The target is a DUF222 domain-containing protein from Mycolicibacterium.

Target sequence: MGCSREDVLGAFDALDTVVESILALDYDALSAAERVGLDARLERNLRRLPVAEQALIASVIAETEPARLGEGSWKKVLITALRVSGADAGRRLRRAKALGPRRGLTGTPLPPLWESTAAAQAQGLLGEEHVAIIARACQVFCVSRLCDFPGGCRYRYGSMRSG

Starting binder, the first template: MKDLSKEEKREIYFALKLLYKFENTVEVVKILLEDLKGMMSKENFKDLLEYLSEEFKDSNPDVSDVFNDFLKEVD

Computed backbone of the complex, before any changes:
Amino acid sequence: MGCSREDVLGAFDALDTVVESILALDYDALSAAERVGLDARLERNLRRLPVAEQALIASVIAETEPARLGEGSWKKVLITALRVSGADAGRRLRRAKALGPRRGLTGTPLPPLWESTAAAQAQGLLGEEHVAIIARACQVFCVSRLCDFPGGCRYRYGSMRSG
Amino acid sequence: MKDLSKEEKREIYFALKLLYKFENTVEVVKILLEDLKGMMSKENFKDLLEYLSEEFKDSNPDVSDVFNDFLKEVD
């Protein structure tokens, strides 16, 4: 009962079209206050879009291995595909693991590890600056100890293992 | 179970203070607290909340009130 290939690709085609429309706008008919309001509206949407990337990355990692995509690591998969730095690829992987959808051993959907943060990000309430602050607090805590309960720190994050 | 260290509490304190400074609202404080609640024992969360309530009491009473509200739920 998932989305068809056509549904997924159609949604991304629609995104392309909307972006082109927005890029063609001029704002001469709007007041300065209205333009600032649109910038705020744009910001909120930009804060929501990483949720889609986190789900994409999580789904790929759940299905296959980096070698099947021609690379030696997930980090290299992202560097090659997205043309980002190694540091930024690592960050995106950490976000997908903490904030992306998860599945249990039986394939049962599980909430994200940082469920409250993930929900707020999906609503556009948190940008990367906020998420980085949250991640630093959570990473320092988890690195300075093993979790008190298995449920309190369900994964070892890649960056936390390297120190 | 191992108690929270002073360093761990201070890192969480600084994160919350910075988030509040960015947003000037307690909503971001609640977001982080809900996730932290799931990362530690009930006893450690209570200890954290007591520490944070005292640290924010004078500087940010509205934030301190949030920690006290969470304390009511733990007990």

All structures and binding outcomes here are computed predictions, not laboratory measurements.

What does D3Y/I31Q/L32I do to the binder? Its Asp3 makes a backbone hydrogen bond to target Arg145, and its Leu32 grazes target Ile134 and Cys138. Binder Ile31 nestles among target Ser116, Thr117, Ala120 and Leu126.

Result: Predicted affinity decreases sharply, and the binder can no longer be placed reliably. Polar glutamine may suit the snug site at position 31 poorly, though any of the three changes could contribute.

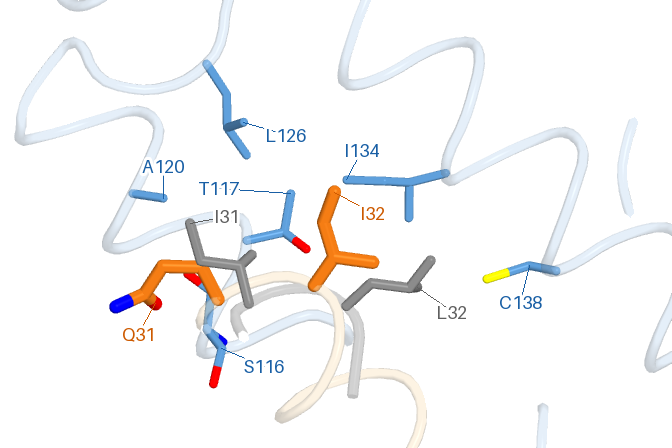
I31Q/L32I, with old side chains gray, new ones orange, and target Ser116, Thr117, Ala120, Leu126, Ile134 and Cys138 blue. These views use one predicted model apiece and draw its polar contacts as dashes; a bond that most other predictions lack is treated as absent in the text.

How does A15N/E23S fare? Ala15, in the binder's first helix, only brushes target Ile133 and Ala137, while binder loop residue Glu23 hydrogen-bonds to target His130.

Result: Predicted affinity increases, and this variant becomes the template. Asn15 lies against target Ile133, Arg136 and Ala137 and hydrogen-bonds to the arginine. Ser23 hardly reaches target His130, but binder Phe22 gains a backbone hydrogen bond to it. Better filling at position 15 plausibly helps.

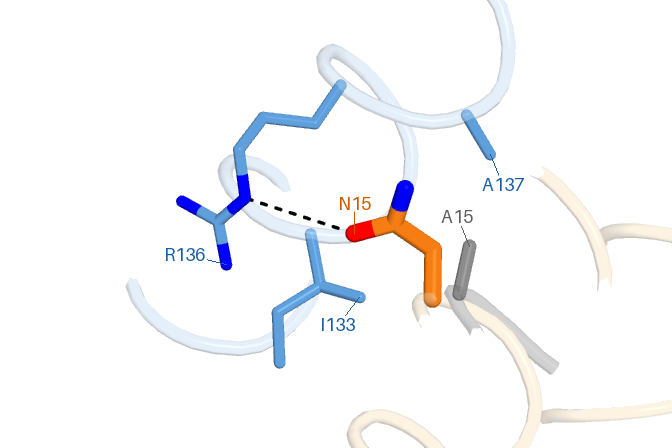
A15N beside target Ile133, Arg136 and Ala137.

What about E8D/V29T/D75S? Binder Glu8 touches target Val140 and forms a salt bridge with target Arg145. The other two positions make no lasting contact.

Result: Predicted affinity decreases, so the template stays. The shorter Asp8 keeps the valine contact but loses the salt bridge, and the binder shifts on the target. Which change is responsible is unclear.

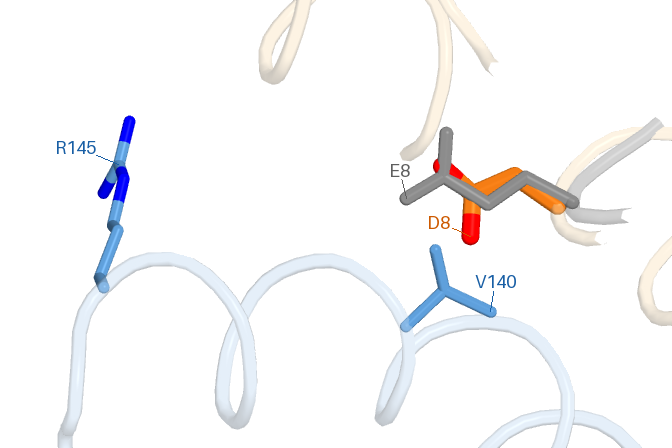
E8D with target Val140 and Arg145.

What happens with L19G/S23K? Leu19, in the binder's first helix, rests on target His130, Ile133 and Ile134, while binder Ser23 skims the histidine.

Result: There is a large decrease in predicted affinity. Gly19 scarcely reaches target Ile133, binder Asn15 and Leu18 lose their hold on it, and Lys23 adds no contact. Glycine likely hurts by removing hydrophobic bulk and loosening the helix.

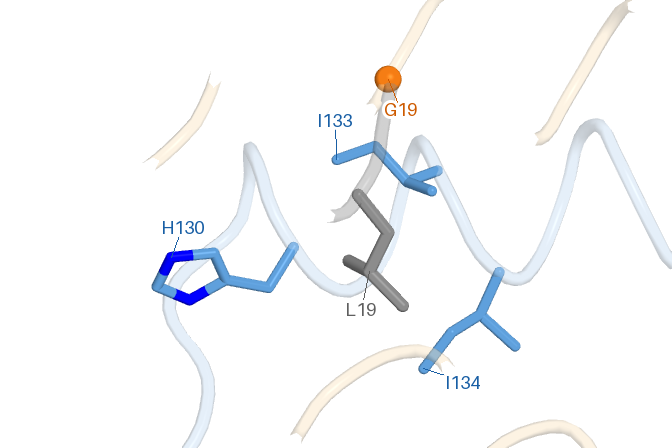
L19G facing target His130, Ile133 and Ile134.

Does L18K/V26L make a difference? Binder Leu18 leans on target Ile133, while Val26, in the binder's second helix, has no regular partner on the target.

Result: Predicted affinity decreases. Lys18 still meets the isoleucine but brings a positive charge near target Arg136, and binder Phe22 loses its backbone hydrogen bond. The cost may belong to this particular pairing, as neither change is tested alone.

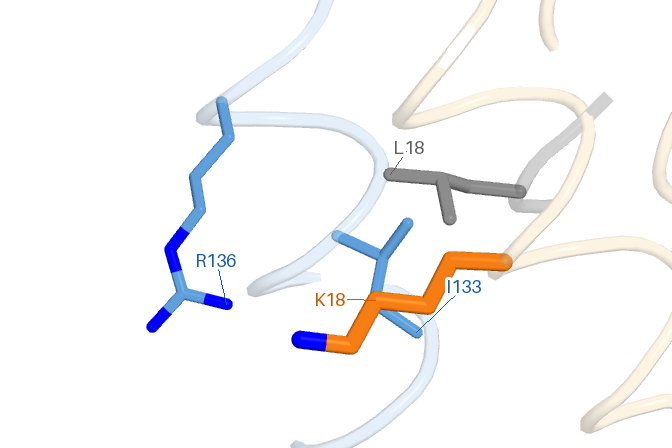
L18K near target Ile133 and Arg136.

What comes of K2H/F22N? Binder Lys2 has no stable contact. Phe22, in the loop after the binder's first helix, touches target Ile133 and has the backbone bond to target His130.

Result: Predicted affinity is essentially unchanged, and the template stays. Asn22 preserves both contacts, suggesting that this template can do without the ring. His2 reaches target Arg145, while binder Glu8 loses its salt bridge.

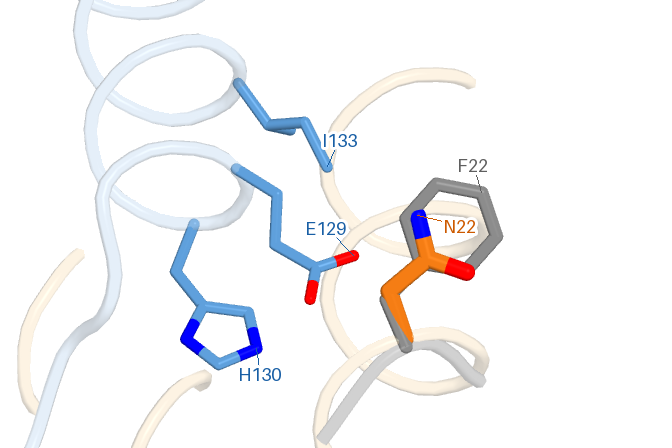
F22N with target Glu129, His130 and Ile133.

How does the binder respond to E11I/M40T? Its Glu11, in the first helix, contacts target Val140, and its loop residue Met40 contacts target Phe141.

Result: Predicted affinity increases, and both changes enter the template. Each new residue keeps its partner, while binder Ile12 now reaches target Val140 and binder Leu36 reaches target Cys138. The salt bridge from binder Glu8 is lost. Isoleucine probably suits the nonpolar valine better than glutamate does, although Thr40 may share the credit.

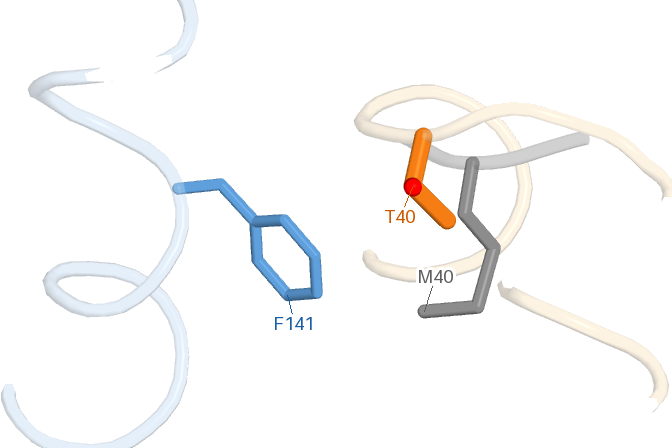
M40T beside target Phe141.

What is the effect of E8Q/F22Y/D35L? Binder Glu8 touches target Val140, and binder Phe22 meets target His130 and Ile133. Asp35, in the binder's second helix, sits against target Trp114 and hydrogen-bonds to the target backbone at Glu115, Ser116 and Thr117, plus the threonine's side chain.

Result: Predicted affinity decreases, and the binder shifts. Gln8 and Tyr22 keep the old contacts, whereas Leu35 touches target Trp114 and Cys138 without any of those hydrogen bonds. That loss is the likeliest cause, since a hydrocarbon side chain cannot replace a carboxylate as an acceptor.

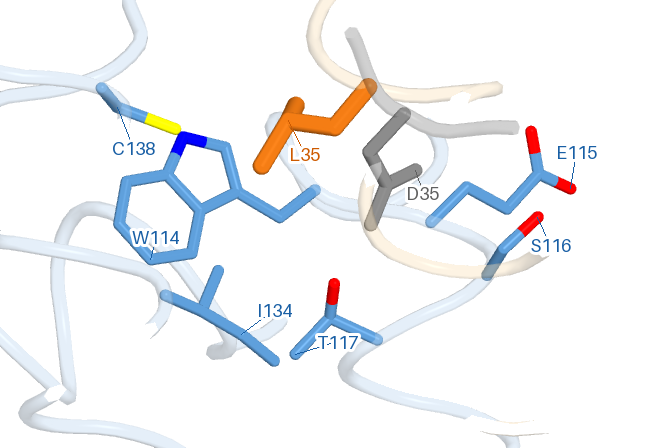
D35L with target Trp114, Glu115, Ser116, Thr117 and Cys138.

Where does L18K/Y20E/L36I lead? Binder Leu18 touches target Ile133, binder Tyr20 has no persistent contact, and binder Leu36 lies against target Cys138 and Phe141.

Result: Predicted affinity increases, making this the template. Lys18 again touches target Ile133 near the like charge of Arg136, and Ile36 retains only the phenylalanine. Binder Phe22, Asn24 and Val28 gain contacts with target His130, while binder Asn15 loses its hydrogen bond and Leu19 some packing. The rearrangement around the histidine may explain the gain, but no single change can claim it.

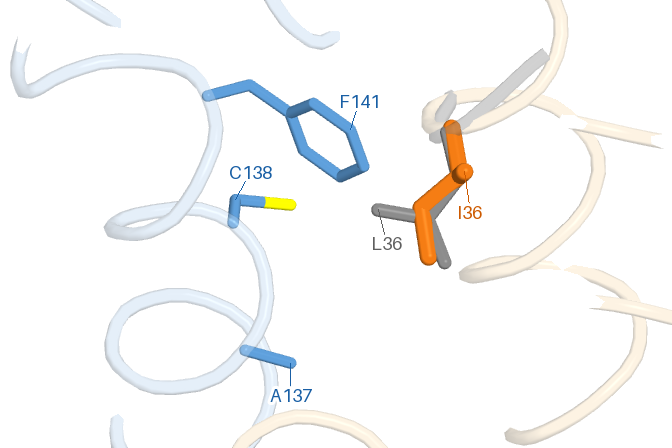
L36I near target Ala137, Cys138 and Phe141.

What does E8D/E34K bring? Binder Glu8 rests on target Val140, and binder Glu34 just brushes target Ser116.

Result: Predicted affinity holds about level, and neither change is kept. Asp8 adds a salt bridge to target Arg156 with no evident benefit, and Lys34 remains at the fringe.

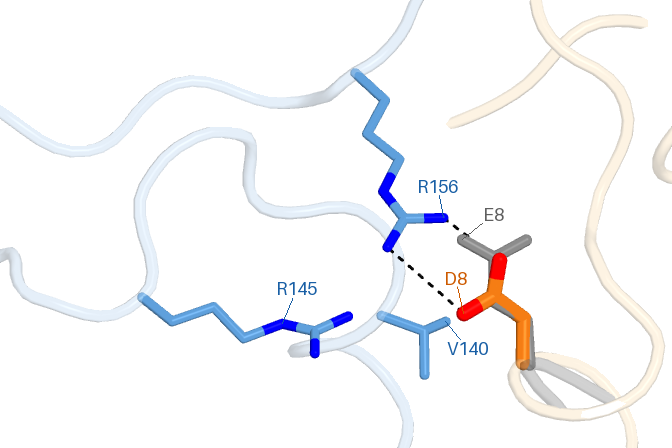
E8D with target Val140, Arg145 and Arg156.

How about K18L/F22T? Binder Lys18 contacts target Ile133, and binder Phe22 now spreads over target Glu129, His130 and Ile133.

Result: Predicted affinity decreases steeply. Leu18 keeps the isoleucine contact, but Thr22 reaches only the histidine. Asparagine was tolerated at position 22 earlier, so the ring may matter more in this template, or threonine may fit poorly. Losing Lys18 could also contribute.

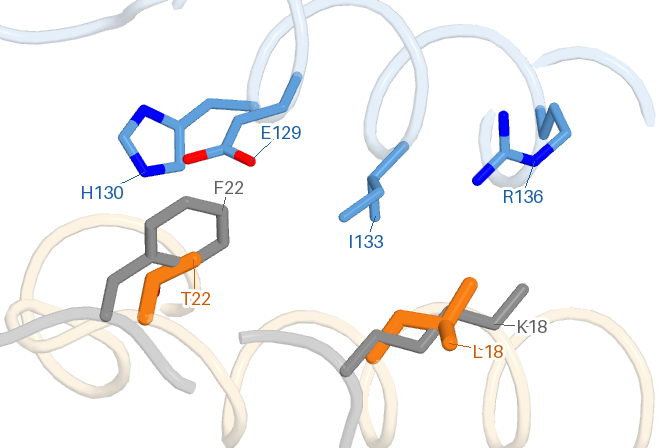
K18L/F22T facing target Glu129, His130, Ile133 and Arg136.

Does K6L/E8D alter anything? Both lie early in the binder's first helix, where Lys6 has no consistent contact and Glu8 touches target Val140.

Result: Predicted affinity barely moves, and the template stands. Asp8 keeps that contact, and Leu6 finds no partner.

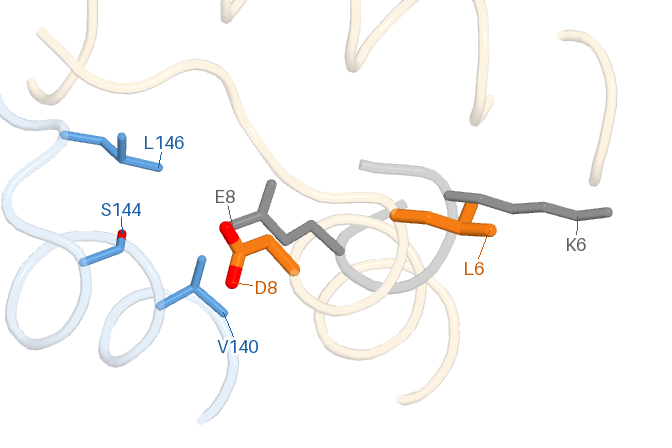
K6L/E8D with target Val140, Ser144 and Leu146.

And S5T/E8D? This pairs the same change beside target Val140 with one at binder Ser5, a loop residue without a lasting contact.

Result: Predicted affinity stays much the same, as do the contacts at both positions. The variant is not carried forward.

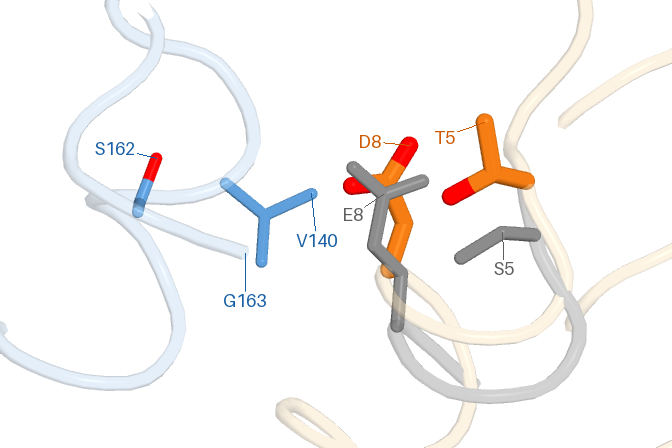
S5T/E8D with target Val140, Ser162 and Gly163.

What follows from K9H/E34K? Binder Lys9 does not reliably touch the target, and binder Glu34 grazes target Ser116.

Result: No clear change in predicted affinity appears, so the template remains. Both new residues stay peripheral. Binder Asn15 regains its hydrogen bond to target Arg136, apparently to little effect.

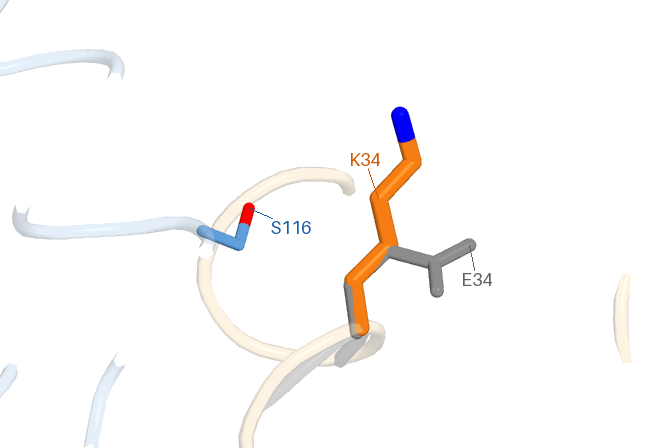
E34K near target Ser116, with the old binder overlaid on the new pose.

How does L4W/K18L/I31L turn out? Binder Leu4 touches target Phe141, and binder Lys18 touches target Ile133. Binder Ile31 sits among target Ser116, Thr117, Ala120 and Leu126, with a backbone hydrogen bond to the serine.

Result: Predicted affinity decreases greatly. Trp4 and Leu18 keep their partners, but Leu31 loses the hydrogen bond and the threonine contact, and binder Leu32 comes off target Ile134 and Ala137. Isoleucine's branching may fit this site particularly well. However, K18L also features in another large decrease, so the cause is uncertain.

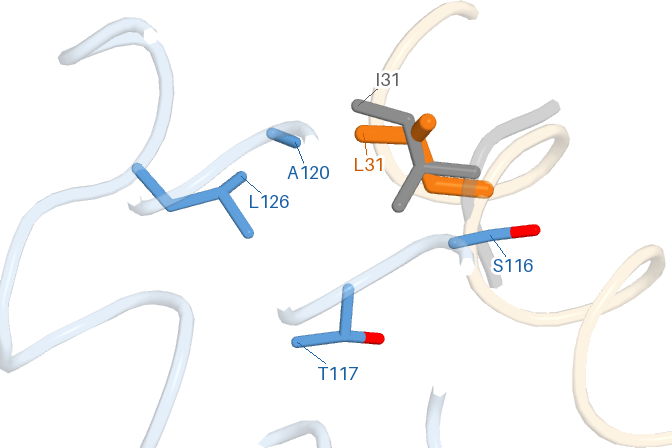
I31L among target Ser116, Thr117, Ala120 and Leu126.

What does E8D/L16V do? In the binder's first helix, Glu8 meets target Val140, while Leu16 has no stable target contact.

Result: Predicted affinity is roughly unchanged, with the same contacts as before. The template is retained.

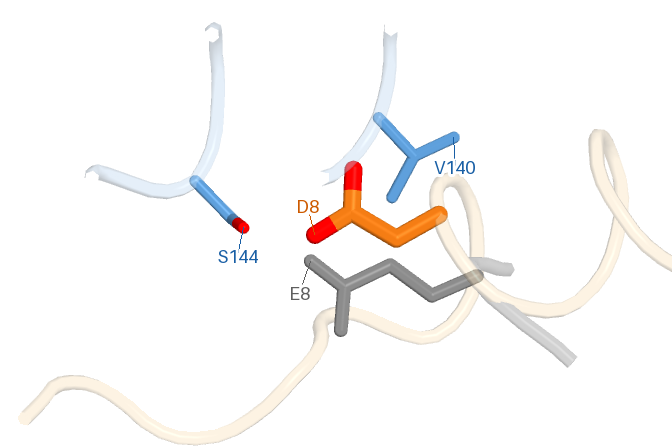
E8D beside target Val140 and Ser144.

What happens with E8D/E55Q? Binder Glu8 again starts against target Val140, and Glu55, in the binder's third helix, has no regular target partner.

Result: Predicted affinity remains about level, and neither change is adopted. Asp8 holds the valine contact and Gln55 gains none. Either acidic residue seems to serve at position 8 in this template.

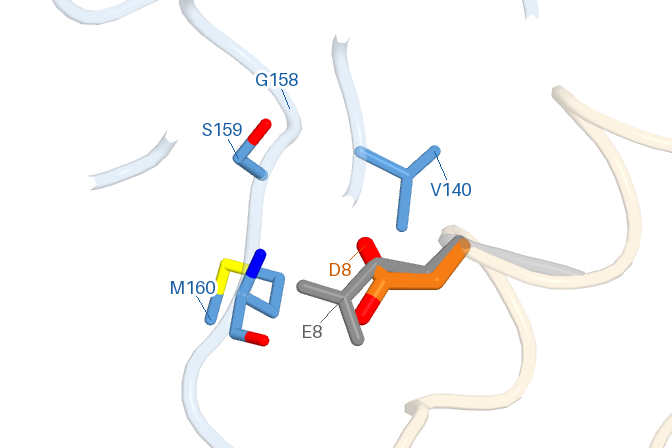
E8D with target Val140, Gly158, Ser159 and Met160, the old binder overlaid on the new pose.

The best design overall carries E11I/A15N/L18K/Y20E/E23S/L36I/M40T. Its predicted affinity is far higher than the starting binder's, and its interface is modelled with confidence.

Final binder: MKDLSKEEKRIIYFNLKKLEKFSNTVEVVKILLEDIKGMTSKENFKDLLEYLSEEFKDSNPDVSDVFNDFLKEVD

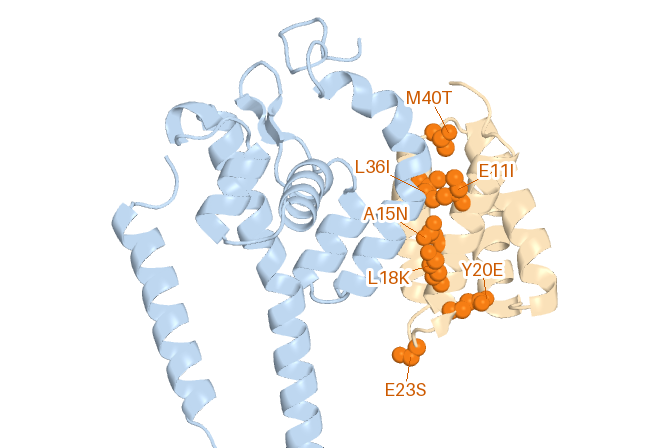
The final complex, with the target pale blue, the binder pale orange and side chains that differ from the start as orange spheres.

The predictions favor a binder that covers the target's helical surface at Ile133, Ile134, Ala137, Val140 and Phe141 with mostly nonpolar side chains. Binder Leu4, Ile11, Ile12, Leu19, Val28, Leu32, Ile36 and Met39 provide these, alongside the compact polar Asn15 and Thr40. They also favor binder Ile31 against target Ser116, Thr117, Ala120 and Leu126, and a hydrogen-bond acceptor such as binder Asp35 facing the target backbone from Glu115 to Thr117. In the final arrangement, target His130 takes packing from binder Phe22 and a hydrogen bond from binder Asn24, and binder Lys18 appears worth keeping despite the nearby positive charge.

Because changes always come in groups, the warnings are inferences: avoid glycine at binder position 19, threonine at 22, glutamine or leucine at 31, and leucine at 35. The peripheral changes tried at binder positions 5, 6, 9, 16, 34 and 55 offer little predicted gain.